Design review of a minibinder against a mycobacterial DUF4178 protein

The target was a DUF4178 domain-containing protein from Mycobacterium, or possibly one domain of it.

Target sequence: MRGSVTFREGPFVWWEHLLEGGDQPIWFSVEEDDGRLELAMWITRKDVPLRPGDPYVVDGAMFHETERGRASYTTEGTTGLPAGGEMEFVDCTNEDETVLLSFERWAPDMPWEVSTGKAVSPGELTVYAAPPPSPA

Starting binder sequence: GIVIYVPGLSNRPYGAFMSILLILRAQFREAESVEEYERLLRTVRALKEAFIRRIERAAERGEIAFTEEQIEKFLRMAEELLREIEEKIAEQ

In silico complex, binder last:
């Protein structure tokens, strides 16, 4: 985990963590909504030149907005984002809700960032109490 | 799947500890076997220990790792989860 962002919107708090490794950055989002834990993995889509209000067609699929808003945020570690501030977001999903699309703007003078994502169930994660065995 | 090792969290931000705690709680709510309960119990204990070590390491350097509010919230939630898992195991 290379860095983290904490979001606050009224009483709600959620996180996005920037994961280490791989050939591109992967973000992991953690949000608890009405007692239900919602997890997702995201990839930034610099190849998608969309903005909120455009027709939302990505990778041949059509998306619709599910939520938009503003949140305050702070960062820790190495994220490539401002240390903190107010951000704007627009969240979308495709018809069968198998793919997520998000627009985020981290400051008024920054461009919109586009990400695509997929929900992750808690059971898809493995958390270990001890480090992996060392090679002999 | 995605693999997370608790000892690797000892130098990570508060949000990482809370995120893993929430994941473990969700896994407990879906668990159905004593083996799963026992694994979760050990893992939540390890997470709590790592959280405390993070605080202790910061204090050795004259630093503050987490706010008092953050510490209270994490420990209360972790101890509540530990209690729930222990009760479930005792029912077996």
């Amino acid at each position: 985990m290379r860095g983290s962002v904490t979001f606050r919107e009224g009483p709600f708090v959620w996180w996005e963590h920037l994961l280490e490794g791989g050939d591109q950055p992967i973000w992991f989002s953690v949000e608890e909504d009405d007692g239900r834990l919602e997890l997702a993995m995201w990839i930034t889509r610099k190849d998608v030149p969309l903005r909120p209000g455009d027709p939302y067609v990505v990778d041949g699929a059509m998306f619709h907005e599910t939520e938009r808003g503003r949140a305050s945020y702070t960062t820790e570690g190495t994220t490539g984002l401002p240390a903190g501030g107010e951000m704007e977001f627009v969240d979308c999903t495709n018809e069968d809700e198998t793919v997520l699309l998000s627009f985020e703007r981290w400051a008024p003078d920054m461009p919109w960032e586009v990400s695509t994502g997929k929900a992750v169930s808690p059971g898809e994660l493995t958390v270990y109490a001890a480090p992996p065995p060392s090679p002999a | 799947g995605i693999v997370i090792y608790v000892p690797g969290l000892s130098n990570r931000p508060y949000g990482a500890f809370m995120s893993i705690l929430l994941i473990l709680r969700a896994q407990f709510r879906e668990a159905e076997s004593v083996e799963e309960y026992e694994r979760l119990l050990r893992t939540v204990r390890a997470l709590k220990e790592a959280f405390i070590r993070r605080i202790e390491r910061a204090a050795e350097r004259g630093e503050i790792a987490f706010t008092e509010e953050q510490i209270e919230k994490f420990l209360r939630m972790a101890e509540e989860l530990l209690r729930e898992i222990e009760e479930k195991i005792a029912e077996q």

All structures and outcomes here were computed by a prediction model, and none was measured.

The first mutant replaced three binder residues: Pro7→Leu, Ile23→Ala and Ala46→Gly. Pro7 had no stable contact, while Ile23 lay against the target's Phe28, Leu39 and Leu125, and Ala46 against its Ala129. The mutant was expected to be a weaker binder than the start, which remained the working design. Leu7 reached target Ala130 and Pro131, but Ala23 only grazed the surface and Gly46 lost contact. Shortening Ile23 probably left a hydrophobic patch uncovered.

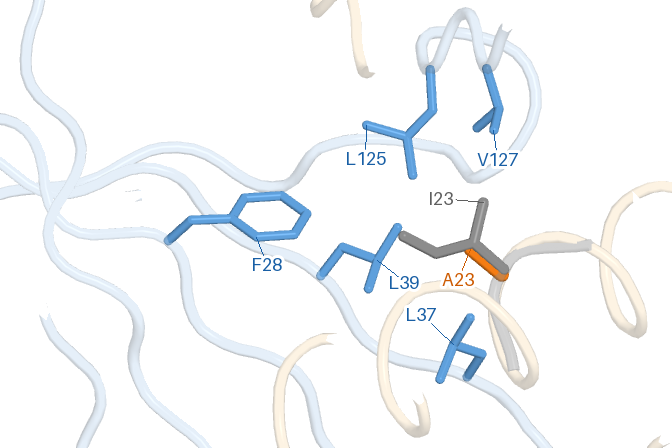
Ile23→Ala near target Phe28, Leu39 and Leu125, with the old side chain gray, the new one orange and target residues blue. In every panel, a dashed line is a polar contact in that particular model; the text counts only contacts that most of the models share.

Next came Gly1→Asn, Leu22→Phe and Gln27→Ala. Gly1 had brushed target Glu124, Leu22 had rested on target Leu37, and Gln27 had hydrogen-bonded to the target backbone at Pro122 and Leu125. The set was predicted to impair binding. Asn1 added little, Phe22 shifted to target Trp15 and Glu32, and Ala27 made no lasting contact. Losing the glutamine's hydrogen bonds was a plausible cost.

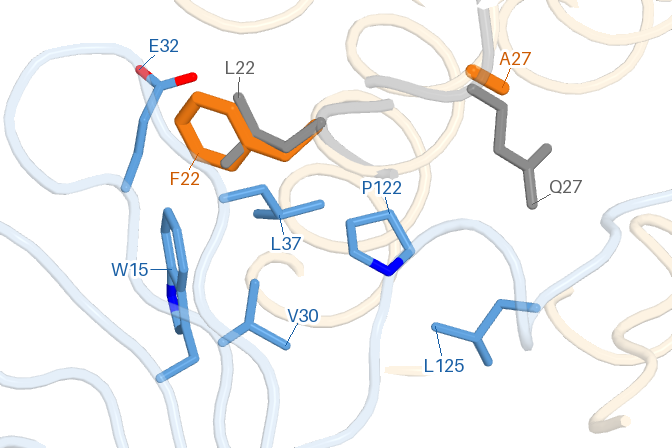
Leu22→Phe and Gln27→Ala with target Trp15, Glu32, Leu37, Pro122 and Leu125.

Ser19→Phe and Ala26→Asn both altered the binder's first helix. Ser19 had hydrogen-bonded to target His17 and touched Val30, while Ala26 sat against target Leu37 and Pro122. By the model, this mutant was far less likely to bind, and it had no reliable placement. Phenylalanine could not keep the serine's hydrogen bond, and asparagine may have suited its nonpolar neighbors poorly.

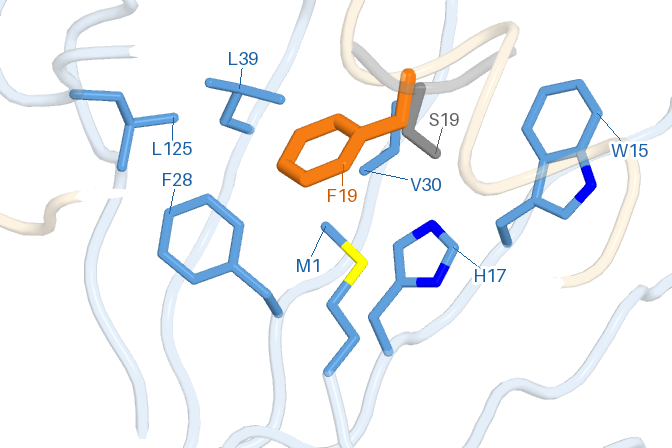
Ser19→Phe beside target Trp15, His17 and Val30.

Another mutant combined Ile2→Val, Tyr5→Phe and Ser19→Ala. Ile2, in the binder's strand, had touched target Met41 and Leu125, Tyr5 had covered target Tyr128, Pro131 and Pro132, and Ser19 had bonded to target His17. These small trims were computed to be highly unfavorable. No convincing complex emerged, so the cause was uncertain, though the serine hydroxyl was again missing.

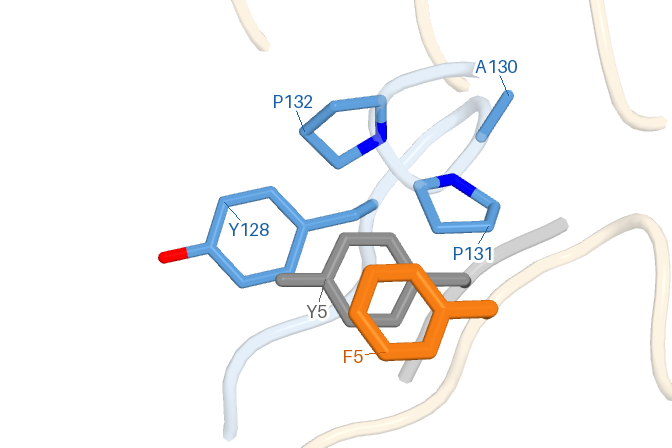
Tyr5→Phe beside target Tyr128, Pro131 and Pro132.

Gly15→Trp was paired with Ala26→Lys. The glycine had skimmed target Trp15 and His17, and the alanine had met target Leu37 and Pro122. A much weaker binder was expected, and the model could not settle on an arrangement. Either large side chain might have held the helix away from the target.

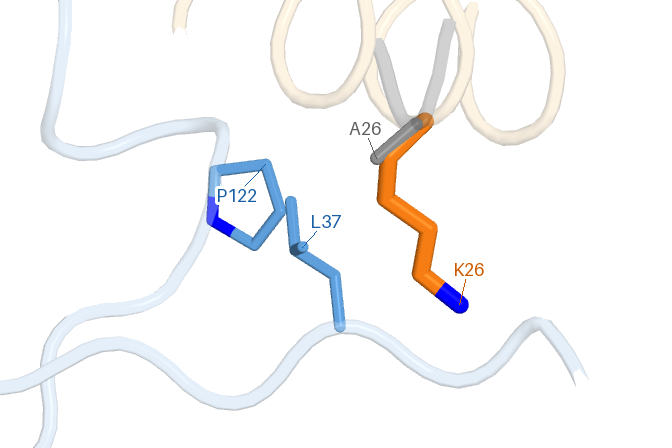
Ala26→Lys next to target Leu37 and Pro122.

Tyr5→Asp, Gly15→Ser and Thr43→Ser followed. Tyr5 had lain along target Tyr128, Pro131 and Pro132, Gly15 near target Trp15, and Thr43 on target Val127. The combination was predicted to impair binding. Ser15 gained contact with target Trp15, but Asp5 and Ser43 scarcely reached the target, and binder Arg39 lost its hydrogen bond to the target's Val127 backbone. A short, charged aspartate was probably a poor cover for aromatic and proline rings.

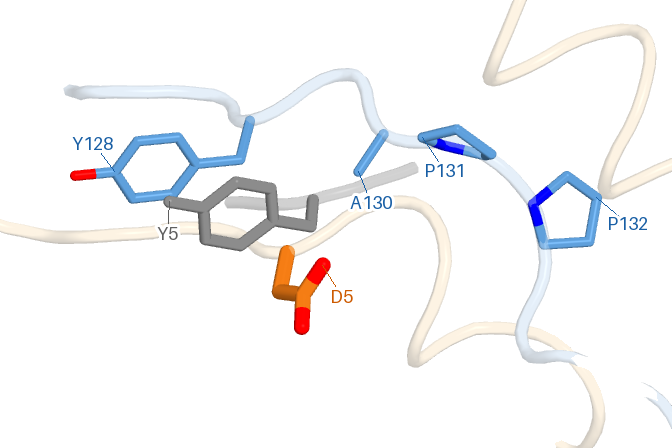
Tyr5→Asp with target Tyr128, Pro131 and Pro132.

Ile2→Phe and Ala26→Phe put rings where Ile2 had touched target Met41 and Leu125 and Ala26 had touched target Leu37 and Pro122. The model rated this mutant less likely to bind. Phe2 kept the isoleucine's contacts, but Phe26 lost target Leu37, and binder Gln27 no longer leaned on target Pro122. This suggested crowding at position 26.

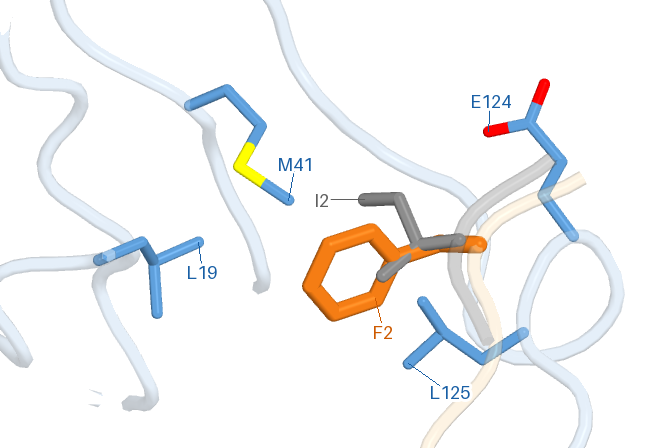
Ile2→Phe near target Met41, Glu124 and Leu125.

Gly15→Arg and Leu22→Val changed the glycine near target Trp15 and His17 and the leucine on target Leu37. The pair was computed to be strongly unfavorable, leaving no trustworthy binding position. Arginine may have been too bulky, while valine is shorter than leucine and less suited to a helix.

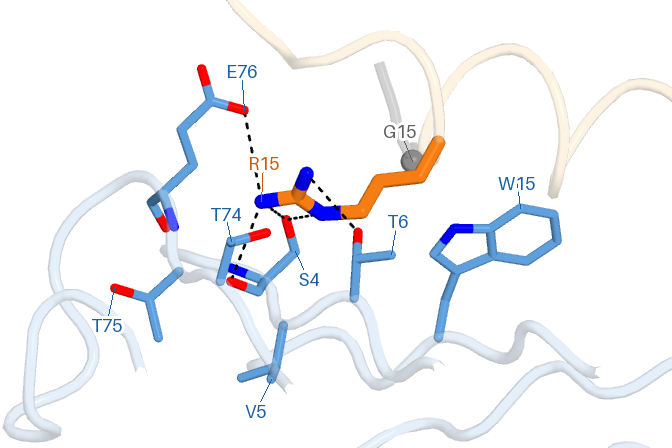
Gly15→Arg near target Ser4, Thr6, Trp15 and Glu76.

The next mutant carried Ile4→Val, Tyr5→Arg and Leu22→Arg. Ile4 had touched target Val127 and paired with the backbone on either side of it, Tyr5 had covered target Tyr128, Pro131 and Pro132, and Leu22 had met target Leu37. It was expected to be a far weaker binder, and its position was unresolved. Placing charges against largely nonpolar surfaces was a likely contributor.

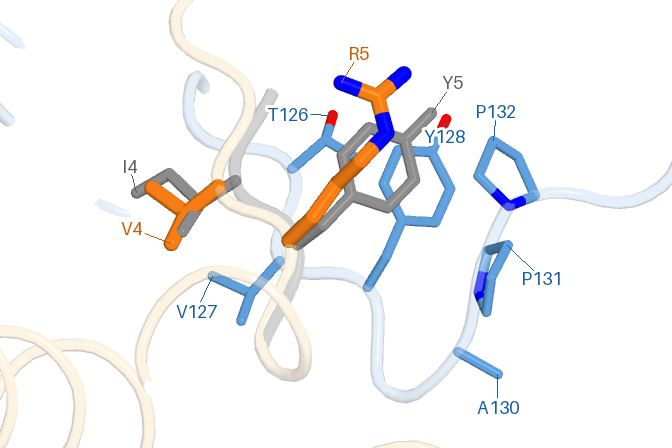
Ile4→Val and Tyr5→Arg along target Thr126, Val127, Tyr128, Pro131 and Pro132.

Arg12→Lys and Ile20→Val were tried together. Arg12 had rested on target Met1, and Ile20 had just reached target Val127. The pair was predicted to improve binding, and this mutant became the working design. Lys12 added a hydrogen bond to the target's Met1 backbone, binder Pro7 gained contact with target Pro131, and Val20 stayed marginal. The new bond may have helped, although neither replacement was tested alone.

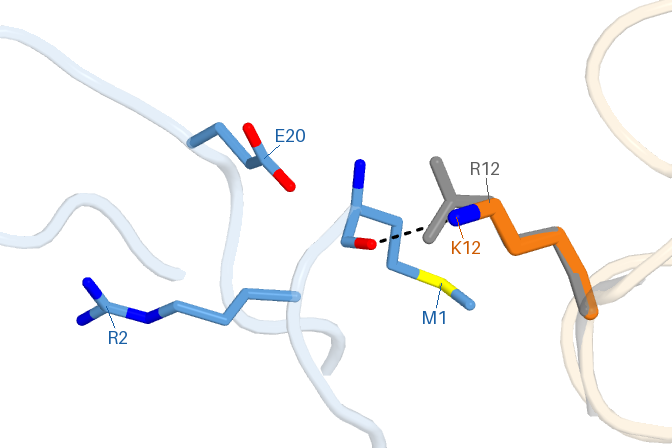
Arg12→Lys beside target Met1, Arg2 and Glu20.

On that background, Leu22→Ile and Ile23→Ala altered the residues touching target Leu37 and the target's Phe28, Leu39 and Leu125 patch, respectively. This mutant was much less likely to bind, by the model. Ile22 kept target Leu37 and added Trp15, but Ala23 again hardly reached the surface, and binder Lys12 and Ala16 loosened from target Met1. The result reinforced the inference that position 23 needed hydrophobic bulk.

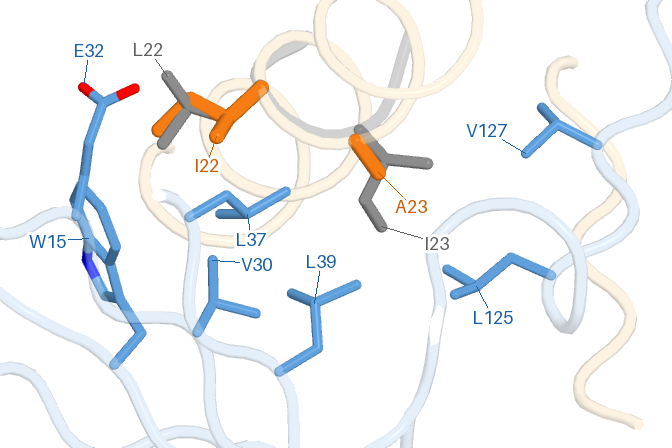
Ile23→Ala and Leu22→Ile with target Trp15, Leu37, Leu39 and Leu125.

Pro13→Phe, Ala26→Met and Ala46→Trp enlarged three side chains. Pro13 had touched the target's Met1 and Glu76, Ala26 its Leu37 and Pro122, and Ala46 its Ala129. The set was computed to be unfavorable. Met26 and Trp46 found no new partners, while Phe13 spread onto target Gly3, Ser4 and Gly77 but left Met1. Binder Lys12 lost its hydrogen bond, so the proline may have helped position that loop.

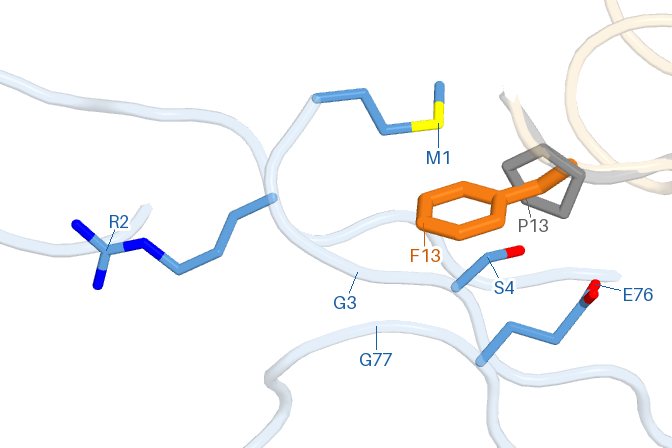
Pro13→Phe among target Met1, Gly3, Ser4, Glu76 and Gly77.

Ile2→Leu came with Thr43→Val. In the working design, Ile2 touched target Phe28, Met41 and Leu125, and Thr43 touched target Val127. Predicted binding was essentially unchanged, and the mutant was not adopted. Leu2 kept target Leu125 and its backbone bond to Thr126, while Val43 stayed on target Val127. The threonine hydroxyl therefore appeared dispensable.

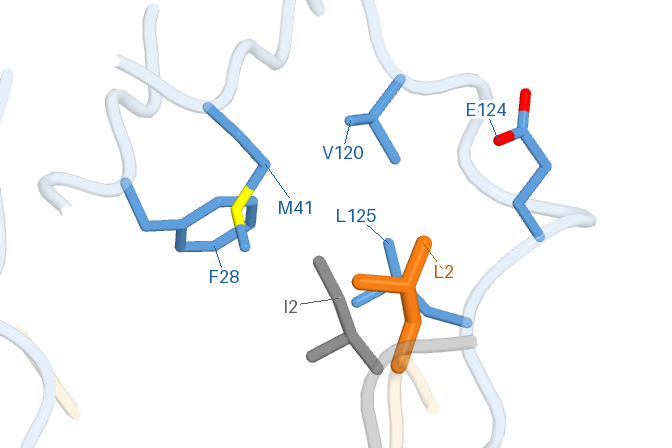
Ile2→Leu near target Phe28, Met41 and Leu125.

Tyr5→Val, Pro13→Lys and Ala26→Arg were then combined. Tyr5 had covered the target's Tyr128, Pro131 and Pro132, Pro13 its Met1 and Glu76, and Ala26 its Leu37 and Pro122. They were predicted to impair binding severely. Arg26 kept the alanine's partners, but Val5 retained only target Tyr128, and both Lys13 and binder Ala16 lost target Met1. Reduced coverage of the prolines and the methionine probably contributed.

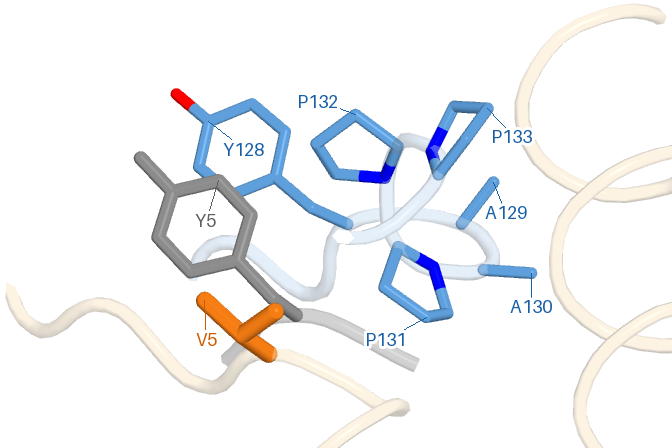
Tyr5→Val beside target Tyr128, Pro131 and Pro132.

Pro13→Leu and Ser19→Lys replaced the proline touching target Met1 and Glu76 and the serine bonded to target His17. The mutant was expected to be a much weaker binder. As with the earlier Ser19 mutants, the model found no dependable fit, suggesting that this site needed a side chain both small and polar.

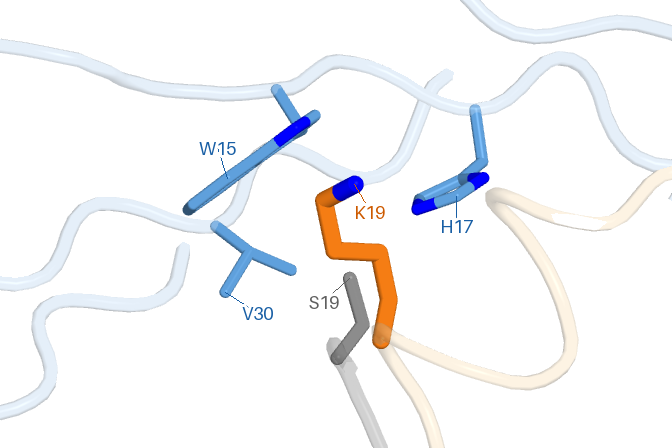
Ser19→Lys beside target Trp15, His17 and Val30.

Val3→Pro, Ala16→Val and Leu24→Phe changed residues lying on target Tyr128, Met1 and Val127, respectively. The set was computed to be favorable and became the working design, retaining Lys12 and Val20. Each new residue kept its predecessor's partner. Binder Ile4 gained target Met1, and binder Ile2 gained a backbone bond to target Glu124 while leaving Met41. Fuller nonpolar packing may have seated the strand better, but no single replacement could be credited.

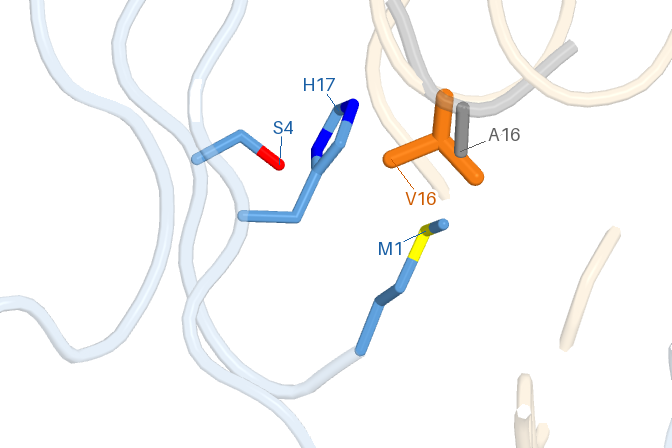
Ala16→Val near target Met1, Ser4 and His17.

Ile2→Leu, Gly8→Tyr and Glu79→Asp were applied to this design. Ile2 had touched target Val120, Glu124 and Leu125, while Gly8 and Glu79 had no persistent contacts. By the model, the mutant was far less likely to bind. Leu2 kept its backbone bonds but leaned only on target Leu125, Tyr8 reached target Pro132, and Asp79 made no contact. Binder Ile4 and Tyr5 lost target Met1. Since Leu2 had seemed tolerable earlier, losing the glycine's flexibility may have disturbed the loop, though this was not isolated.

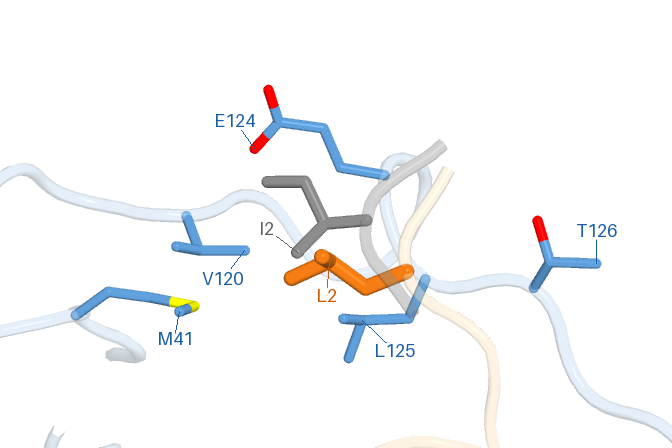
Ile2→Leu near target Val120, Glu124, Leu125 and Thr126.

The best design overall carried Val3→Pro, Arg12→Lys, Ala16→Val, Ile20→Val and Leu24→Phe. It was expected to be a much stronger binder than the start, and its interface was modelled with confidence.

Final binder sequence: GIPIYVPGLSNKPYGVFMSVLLIFRAQFREAESVEEYERLLRTVRALKEAFIRRIERAAERGEIAFTEEQIEKFLRMAEELLREIEEKIAEQ

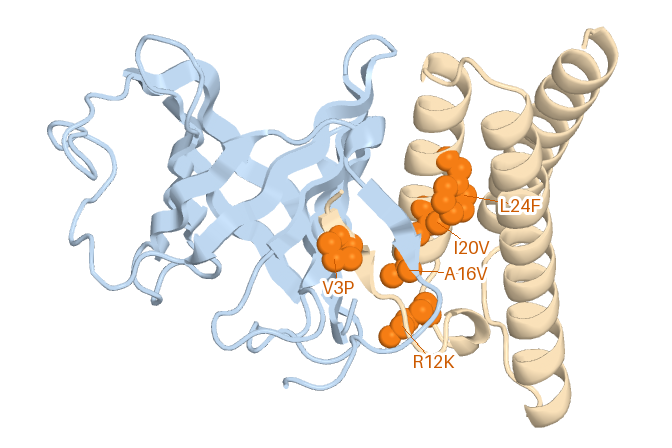
The final complex, with the target pale blue, the binder pale orange and side chains differing from the start as orange spheres.

The predictions favored a binder strand paired with the target backbone at Glu124, Thr126 and Tyr128, with aliphatic side chains at binder positions 2 and 4 and tyrosine at 5 covering target Tyr128 and the nearby prolines. They also favored engaging target Met1 through a hydrogen bond from binder Lys12 and nonpolar contact from Ile4 and Val16.

Along the binder's helix, the preferred pattern was a small hydrogen-bonding Ser19 at target His17, Leu22 on target Leu37, and a bulky hydrophobic Ile23 on target Phe28, Leu39 and Leu125. Binder Val20 and Phe24 covered target Val127, Gln27 bonded to the target backbone, and Arg25 kept an untested salt bridge with target Glu32. Every mutant that enlarged Gly15 or Ala26, shrank Ile23, or replaced Tyr5, Pro13, Ser19 or Leu22 was predicted to bind less well. Because replacements always came in groups, these were patterns to respect rather than proven requirements.